Interviewer: What is the target?

Designer: A Semaphorin-5B-like protein from Salmoninae, possibly just one domain of it. The site is a set of strands and adjoining loops, rich in leucine. Every structure and binding outcome here is predicted rather than measured.

Interviewer: The target sequence is MPALSPWMSGFSLPGVKDFSQLTLDLTRNQLIVGARNHLFRLSLSNASLLQAVEWGPDEDTKRSCQSKGKTEDECQNYIRVLLITGRRIFTCGTNAFTPVCTTRQSH

The starting design, a 75-residue minibinder, is DVVDVEVEDDGDRYRIRVFLDDKTVTRYLRSSSDSSIIIKDGDVIIAIYLAGRELQVVVVTNNNTVWIWKKRLSA

How do they meet?

Designer: The binder's strand 7 pairs with a target strand, binder V66 and I68 hydrogen-bonding through their backbones to target F11 and S9. Binder strands 5 and 6 cover target F19, L22 and nearby leucines. Each trial is compared with the baseline, the best design so far.

Interviewer: Briefly: K70P and predicted binding?

Designer: Improves it, so it becomes the baseline. In strand 7, lysine lies against target W7 and hydrogen-bonds to the target's L44 backbone. Proline loses that bond and only grazes W7, but binder N63 gains backbone bonds to target D18 and F19. Proline's rigidity may favor this seating.

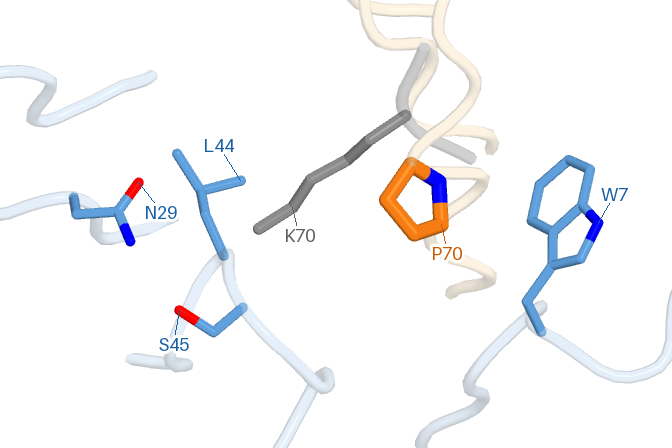
Binder K70P near target W7, N29, L44 and S45, with the old side chain gray, the new one orange and target residues blue. These views use one predicted model apiece and draw its polar contacts as dashes; the description keeps to bonds found in a majority of the models.

Interviewer: Suppose I38E/V66F were present. Would the binder be predicted to bind more poorly?

Designer: Yes, far more poorly, with no reliable placement. Binder V66 nestles against target F19, V33 and L42, where phenylalanine may be too bulky. But a charge also replaces I38, in strand 4 beside target L22, so either edit could be responsible.

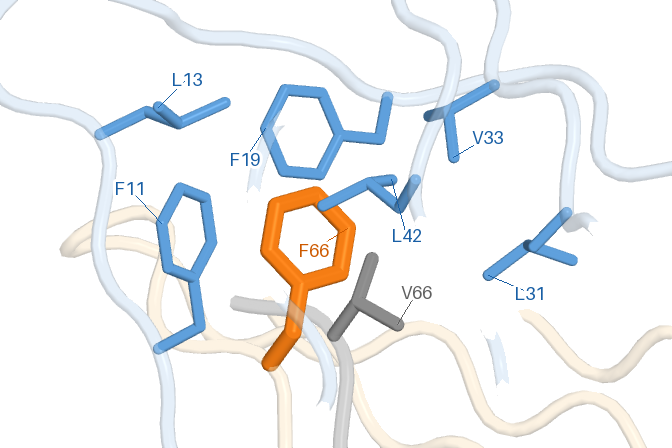
Binder V66F with target F11, L13, F19, L31, V33 and L42.

Interviewer: Does T65M/I68T compromise predicted recognition of the target?

Designer: Yes, it does. Loop residue 65 makes only glancing contact either way. Threonine at 68 keeps the backbone bond to target S9 but loses isoleucine's packing against target L44 and A47, and binder N63 loses its backbone bonds. I suspect the smaller, polar threonine, though it isn't tested alone.

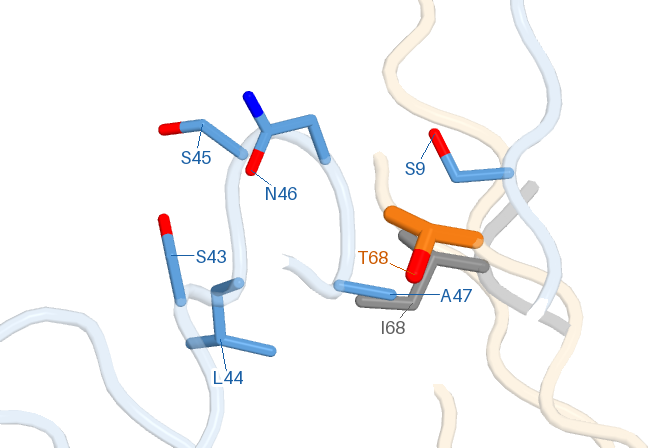
Binder I68T with target S9, S43, L44, S45, N46 and A47.

Interviewer: Briefly: V66Y/I68Q and predicted binding?

Designer: Impairs it. The binder adopts a different pose, and neither position keeps a steady contact. Putting polar groups at both of these hydrophobic contacts probably undoes the strand pairing.

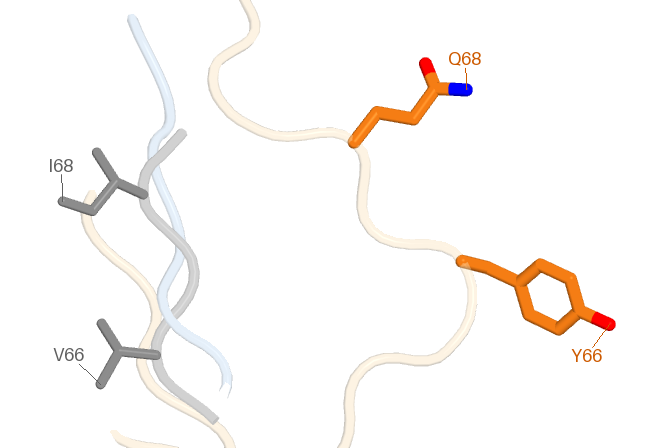
Binder V66Y/I68Q, with the old binder laid onto the new pose and no target residue close enough to draw.

Interviewer: Suppose V66K/W69I were present. Would you expect a poorer binder?

Designer: Yes, a far poorer one, with no trustworthy pose. Lysine would bring a charge into valine's greasy niche, a plausible cause, although the strand 7 tryptophan against target M8 is replaced too.

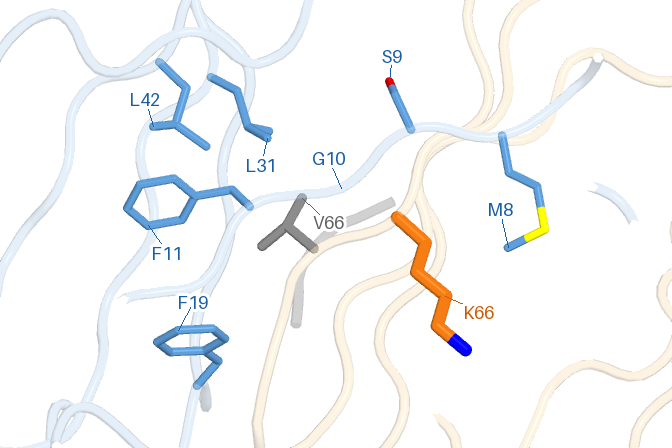
Binder V66K with target M8, S9, G10, F11, F19, L31 and L42.

Interviewer: Does S35E/V66Q compromise modelled recognition?

Designer: Yes, severely, and again no dependable complex emerges. Binder S35, in strand 4, has no steady contact to lose, which points toward burying glutamine's amide at 66. Every replacement of V66 has come with a second edit, so valine's importance is an inference.

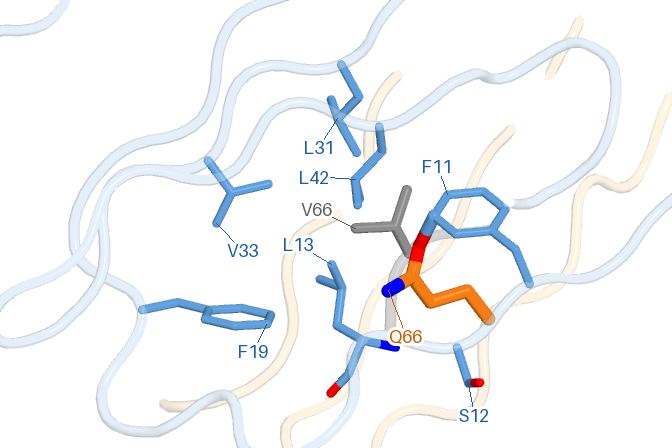
Binder V66Q with target F11, S12, L13, F19, L31, V33 and L42.

Interviewer: Briefly: Q56L and predicted binding?

Designer: Impairs it. This strand 6 glutamine has no steady contact, while leucine reaches target L24 and L44. But the pose shifts, and binder I45 loses target Q21 and binder A47 loses target L24. The new packing seems to cost more than it adds.

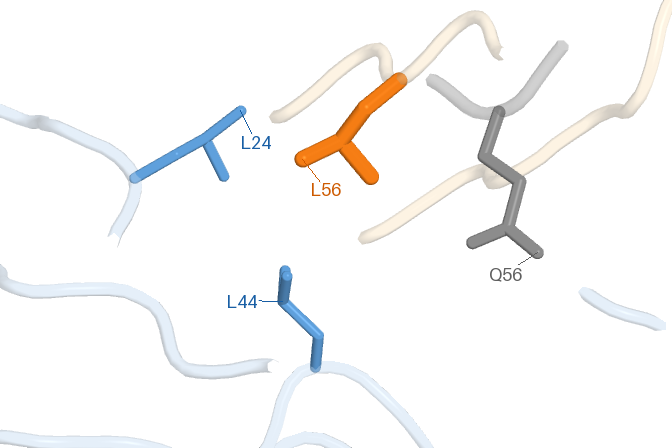
Binder Q56L with target L24 and L44.

Interviewer: Suppose S35T/N63E were present. Would predicted binding be poorer?

Designer: No, about as good as before, and the baseline stays. Threonine just brushes target L26. Loop residue 63 bonds to target D18 and F19 through its backbone, which glutamate supplies as well as asparagine.

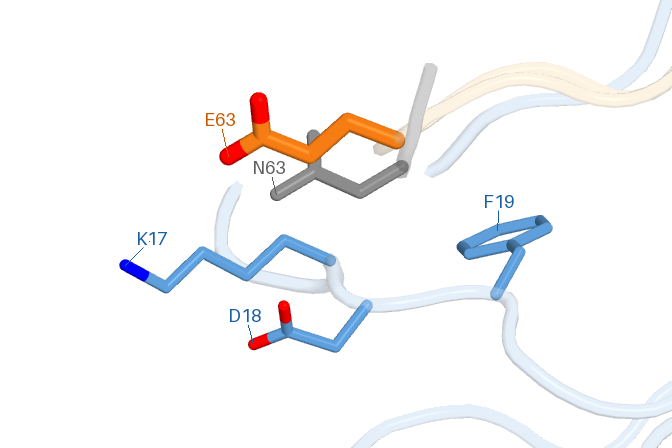
Binder N63E with target K17, D18 and F19.

Interviewer: Does V44T/N64D compromise predicted recognition?

Designer: No, recognition improves, and both edits join the baseline. Binder position 44, in strand 5, has no steady contact before or after. Loop residue 64 goes from light touches to resting against target K17, and binder V66 gains packing with target F11. Aspartate's negative charge may suit that lysine, though the edits aren't separated.

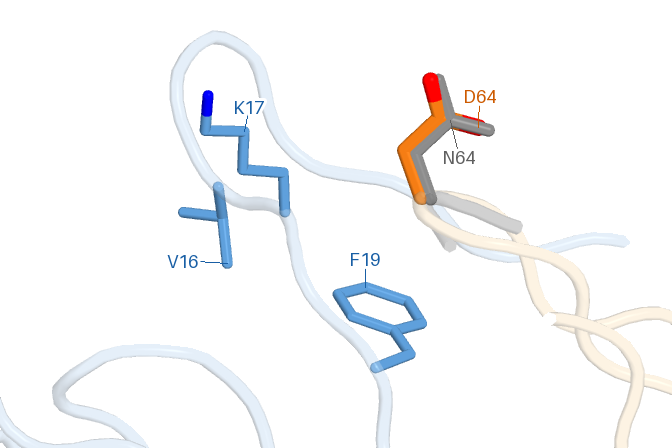
Binder N64D with target V16, K17 and F19.

Interviewer: Briefly: I38T and predicted binding?

Designer: Impairs it. Isoleucine only skims target L22, yet with threonine that touch goes, the pose shifts, and binder I45 and A47 lose contacts along target Q21, L22 and L24. Isoleucine may help seat the neighboring strand.

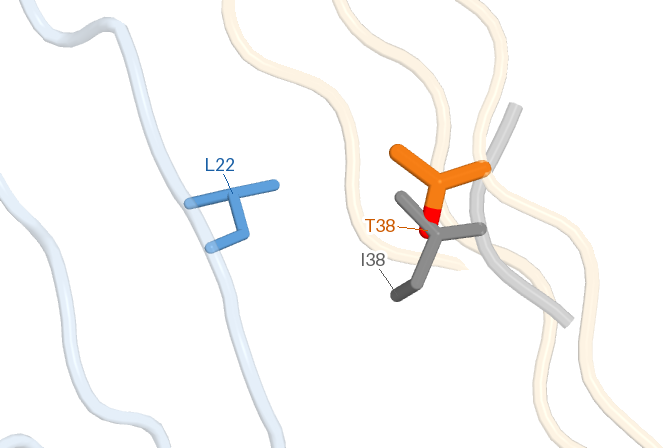
Binder I38T with target L22.

Interviewer: Suppose W69I/S74P were present. Would you expect a poorer binder?

Designer: No, a better one, and both are kept. Isoleucine holds target M8 but gives up tryptophan's contact with target L4, while loop position 74 has no steady contact either way. Elsewhere, binder K40 gains a hydrogen bond to target Q21, and binder V58 and V60 settle on target L22 and F19. The local contacts don't explain the gain, but W69I is evidently tolerable, which casts more suspicion on V66K earlier.

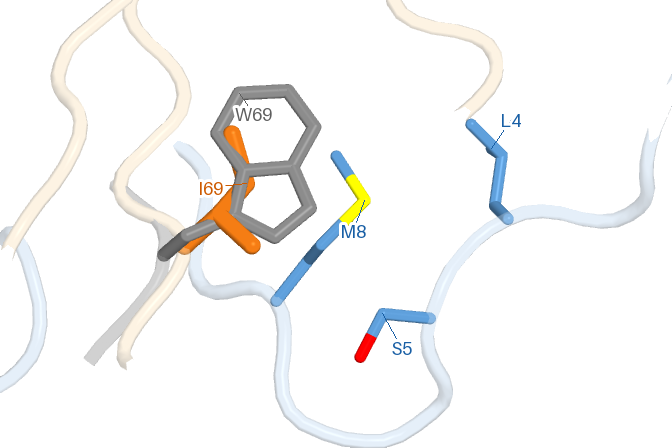
Binder W69I with target L4, S5 and M8.

Interviewer: Does E6V/Y49K compromise modelled recognition?

Designer: No, it improves, giving a new baseline. Position 6, in strand 1, stays off the interface. In strand 5, lysine keeps tyrosine's contact with target L26 and adds a hydrogen bond to target N29, plausibly suiting this spot with its greasy stem and polar tip. Binder S36 and I38 now meet target L26 and T23, and binder Q56 bonds to the target's L44 backbone. Credit belongs to the pair.

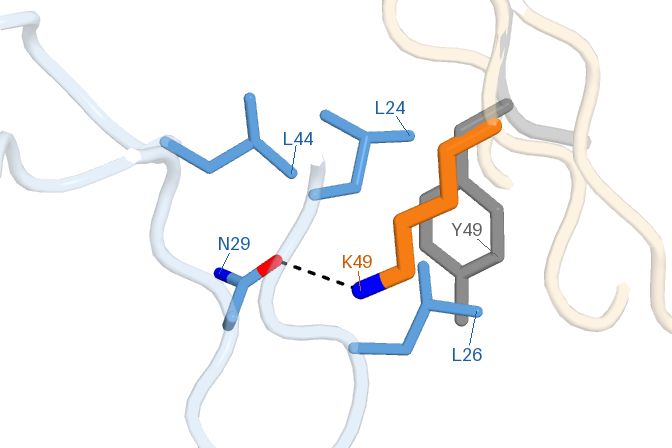
Binder Y49K with target L24, L26, N29 and L44.

Interviewer: Briefly: S35T/Q56L and predicted binding?

Designer: Impairs it. Position 35 makes no steady contact. Leucine still touches target L44, but its side chain cannot hydrogen-bond, and binder K40 trades target Q21 for the target's S20 backbone.

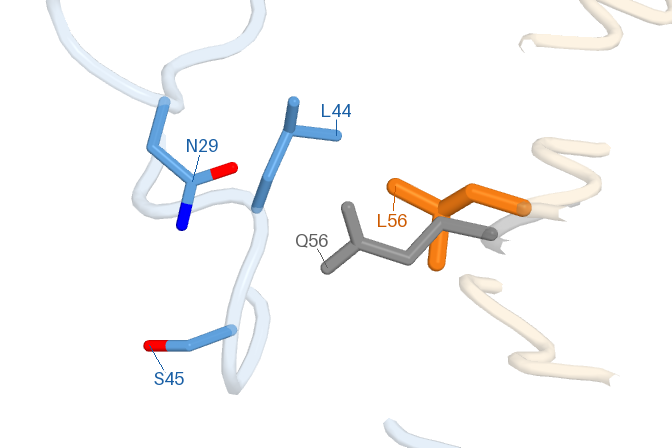
Binder Q56L with target N29, L44 and S45.

Interviewer: Suppose S36E/Q56L were present. Would predicted binding be poorer?

Designer: Yes, poorer. In strand 4, glutamate gives up serine's contact with target L26. Leucine reaches target L24 and L44 but lacks the backbone bond, and binder I38, I45 and A47 lose contacts with target T23, Q21 and L24.

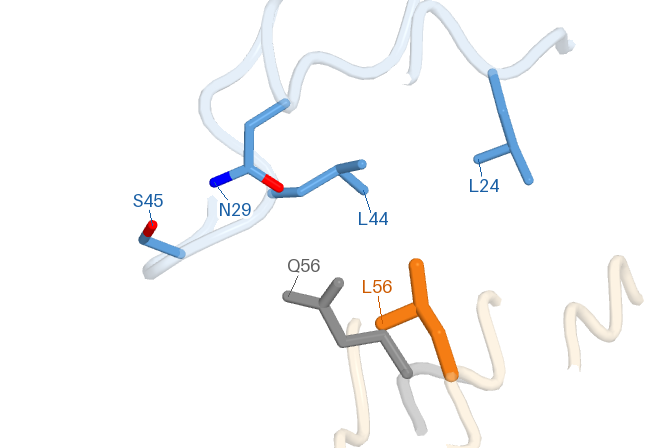
Binder Q56L with target L24, N29, L44 and S45.

Interviewer: Does S36E alone compromise predicted recognition?

Designer: Yes. Glutamate reaches target L24 as well as L26, but binder I38 leaves target T23 and binder D64 leaves target K17. A longer, charged side chain probably sits badly among those leucines.

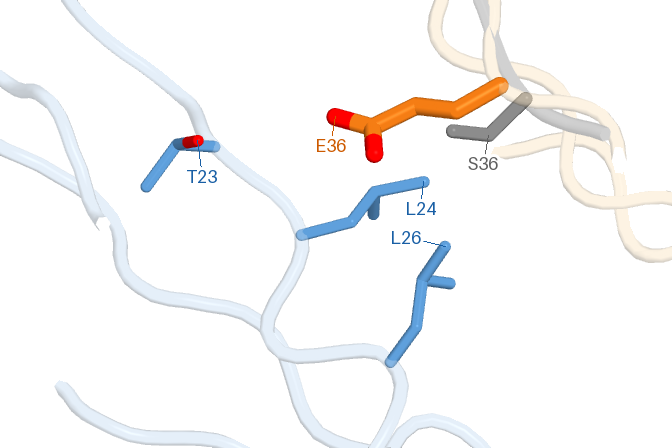
Binder S36E with target T23, L24 and L26.

Interviewer: Briefly: Q56L alone on this baseline, and predicted binding?

Designer: Impairs it. The bond to the target's L44 backbone goes, as does binder S36's contact with target L26. Leucine also hurt before that bond existed, so its shape or greasiness may be part of the trouble.

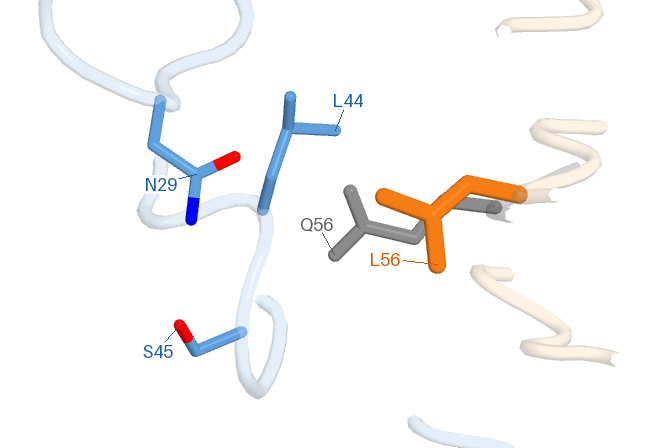
Binder Q56L with target N29, L44 and S45.

Interviewer: Suppose I38Y/N63S were present. Would you expect a poorer binder?

Designer: Yes, a poorer one. Tyrosine keeps target T23 and adds packing and a backbone bond at target L24, while serine restores backbone bonds to target D18 and F19. Yet binder S36, K40 and Q56 all lose contacts. The large ring may unsettle its neighbors, though the serine could contribute.

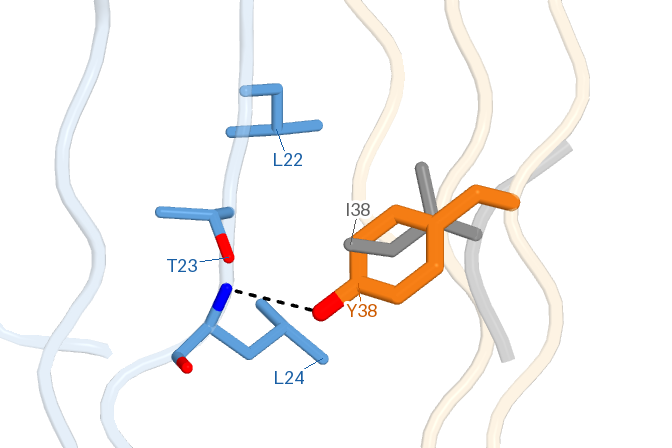
Binder I38Y with target L22, T23 and L24.

Interviewer: Does T24V/V60L compromise modelled recognition?

Designer: No, it is essentially unaffected, and the baseline stays. Binder position 24, in strand 3, is off the interface. In strand 6, leucine keeps target F19 and adds target L22, perhaps offsetting contacts lost by binder I45, D64 and V66.

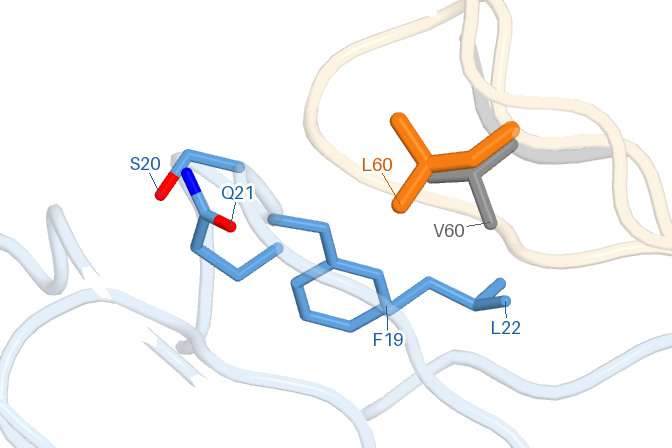
Binder V60L with target F19, S20, Q21 and L22.

Interviewer: Briefly: Q56T/T65M and predicted binding?

Designer: No real effect, so neither is kept. Threonine loses glutamine's bond and hardly reaches target L44. Methionine settles against target S12, and binder D64 gains target F19 and a bond to the target's D18 backbone. Either those compensate or glutamine's bond is dispensable.

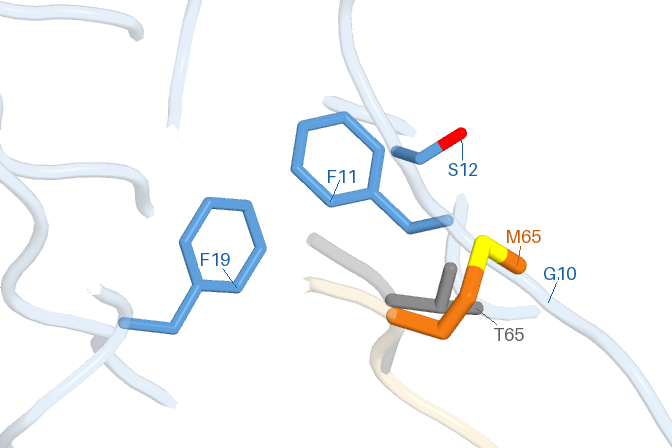
Binder T65M with target G10, F11, S12 and F19.

Interviewer: Which design is best overall?

Designer: The one carrying E6V/V44T/Y49K/N64D/W69I/K70P/S74P. It is predicted to bind far better than the start, with a confidently modelled interface.

Its sequence is DVVDVVVEDDGDRYRIRVFLDDKTVTRYLRSSSDSSIIIKDGDTIIAIKLAGRELQVVVVTNNDTVWIIPKRLPA

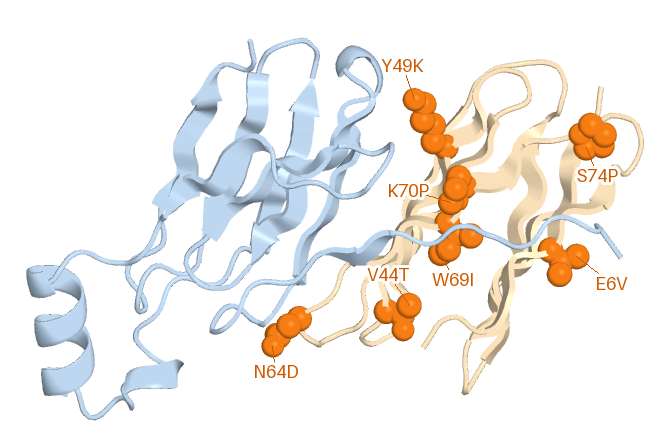
The final complex, with the target pale blue, the binder pale orange and side chains that differ from the start as orange spheres.

Interviewer: What does this target want from a binder?

Designer: The predictions favor a strand paired with target S9 and F11, carrying compact hydrophobic side chains: binder V66 against target F19, V33 and L42, and binder I68 against target L44 and A47. Along that strand, binder W67, I69 and P70 cover target W7 through G10. Binder I45, A47, V58 and V60 provide nonpolar cover from target F19 to L24, with leucine apparently tolerated at 60.

Around this core, they favor binder K40 toward target Q21, K49 toward target N29, D64 beside target K17, a small S36, isoleucine at 38, and glutamine or perhaps threonine at 56. They disfavor leucine at 56, glutamate at 36 and threonine at 38, and, judging from paired edits, bulky or polar residues at 66 and polar ones at 68. An added contact often comes with a worse prediction when neighboring residues lose theirs.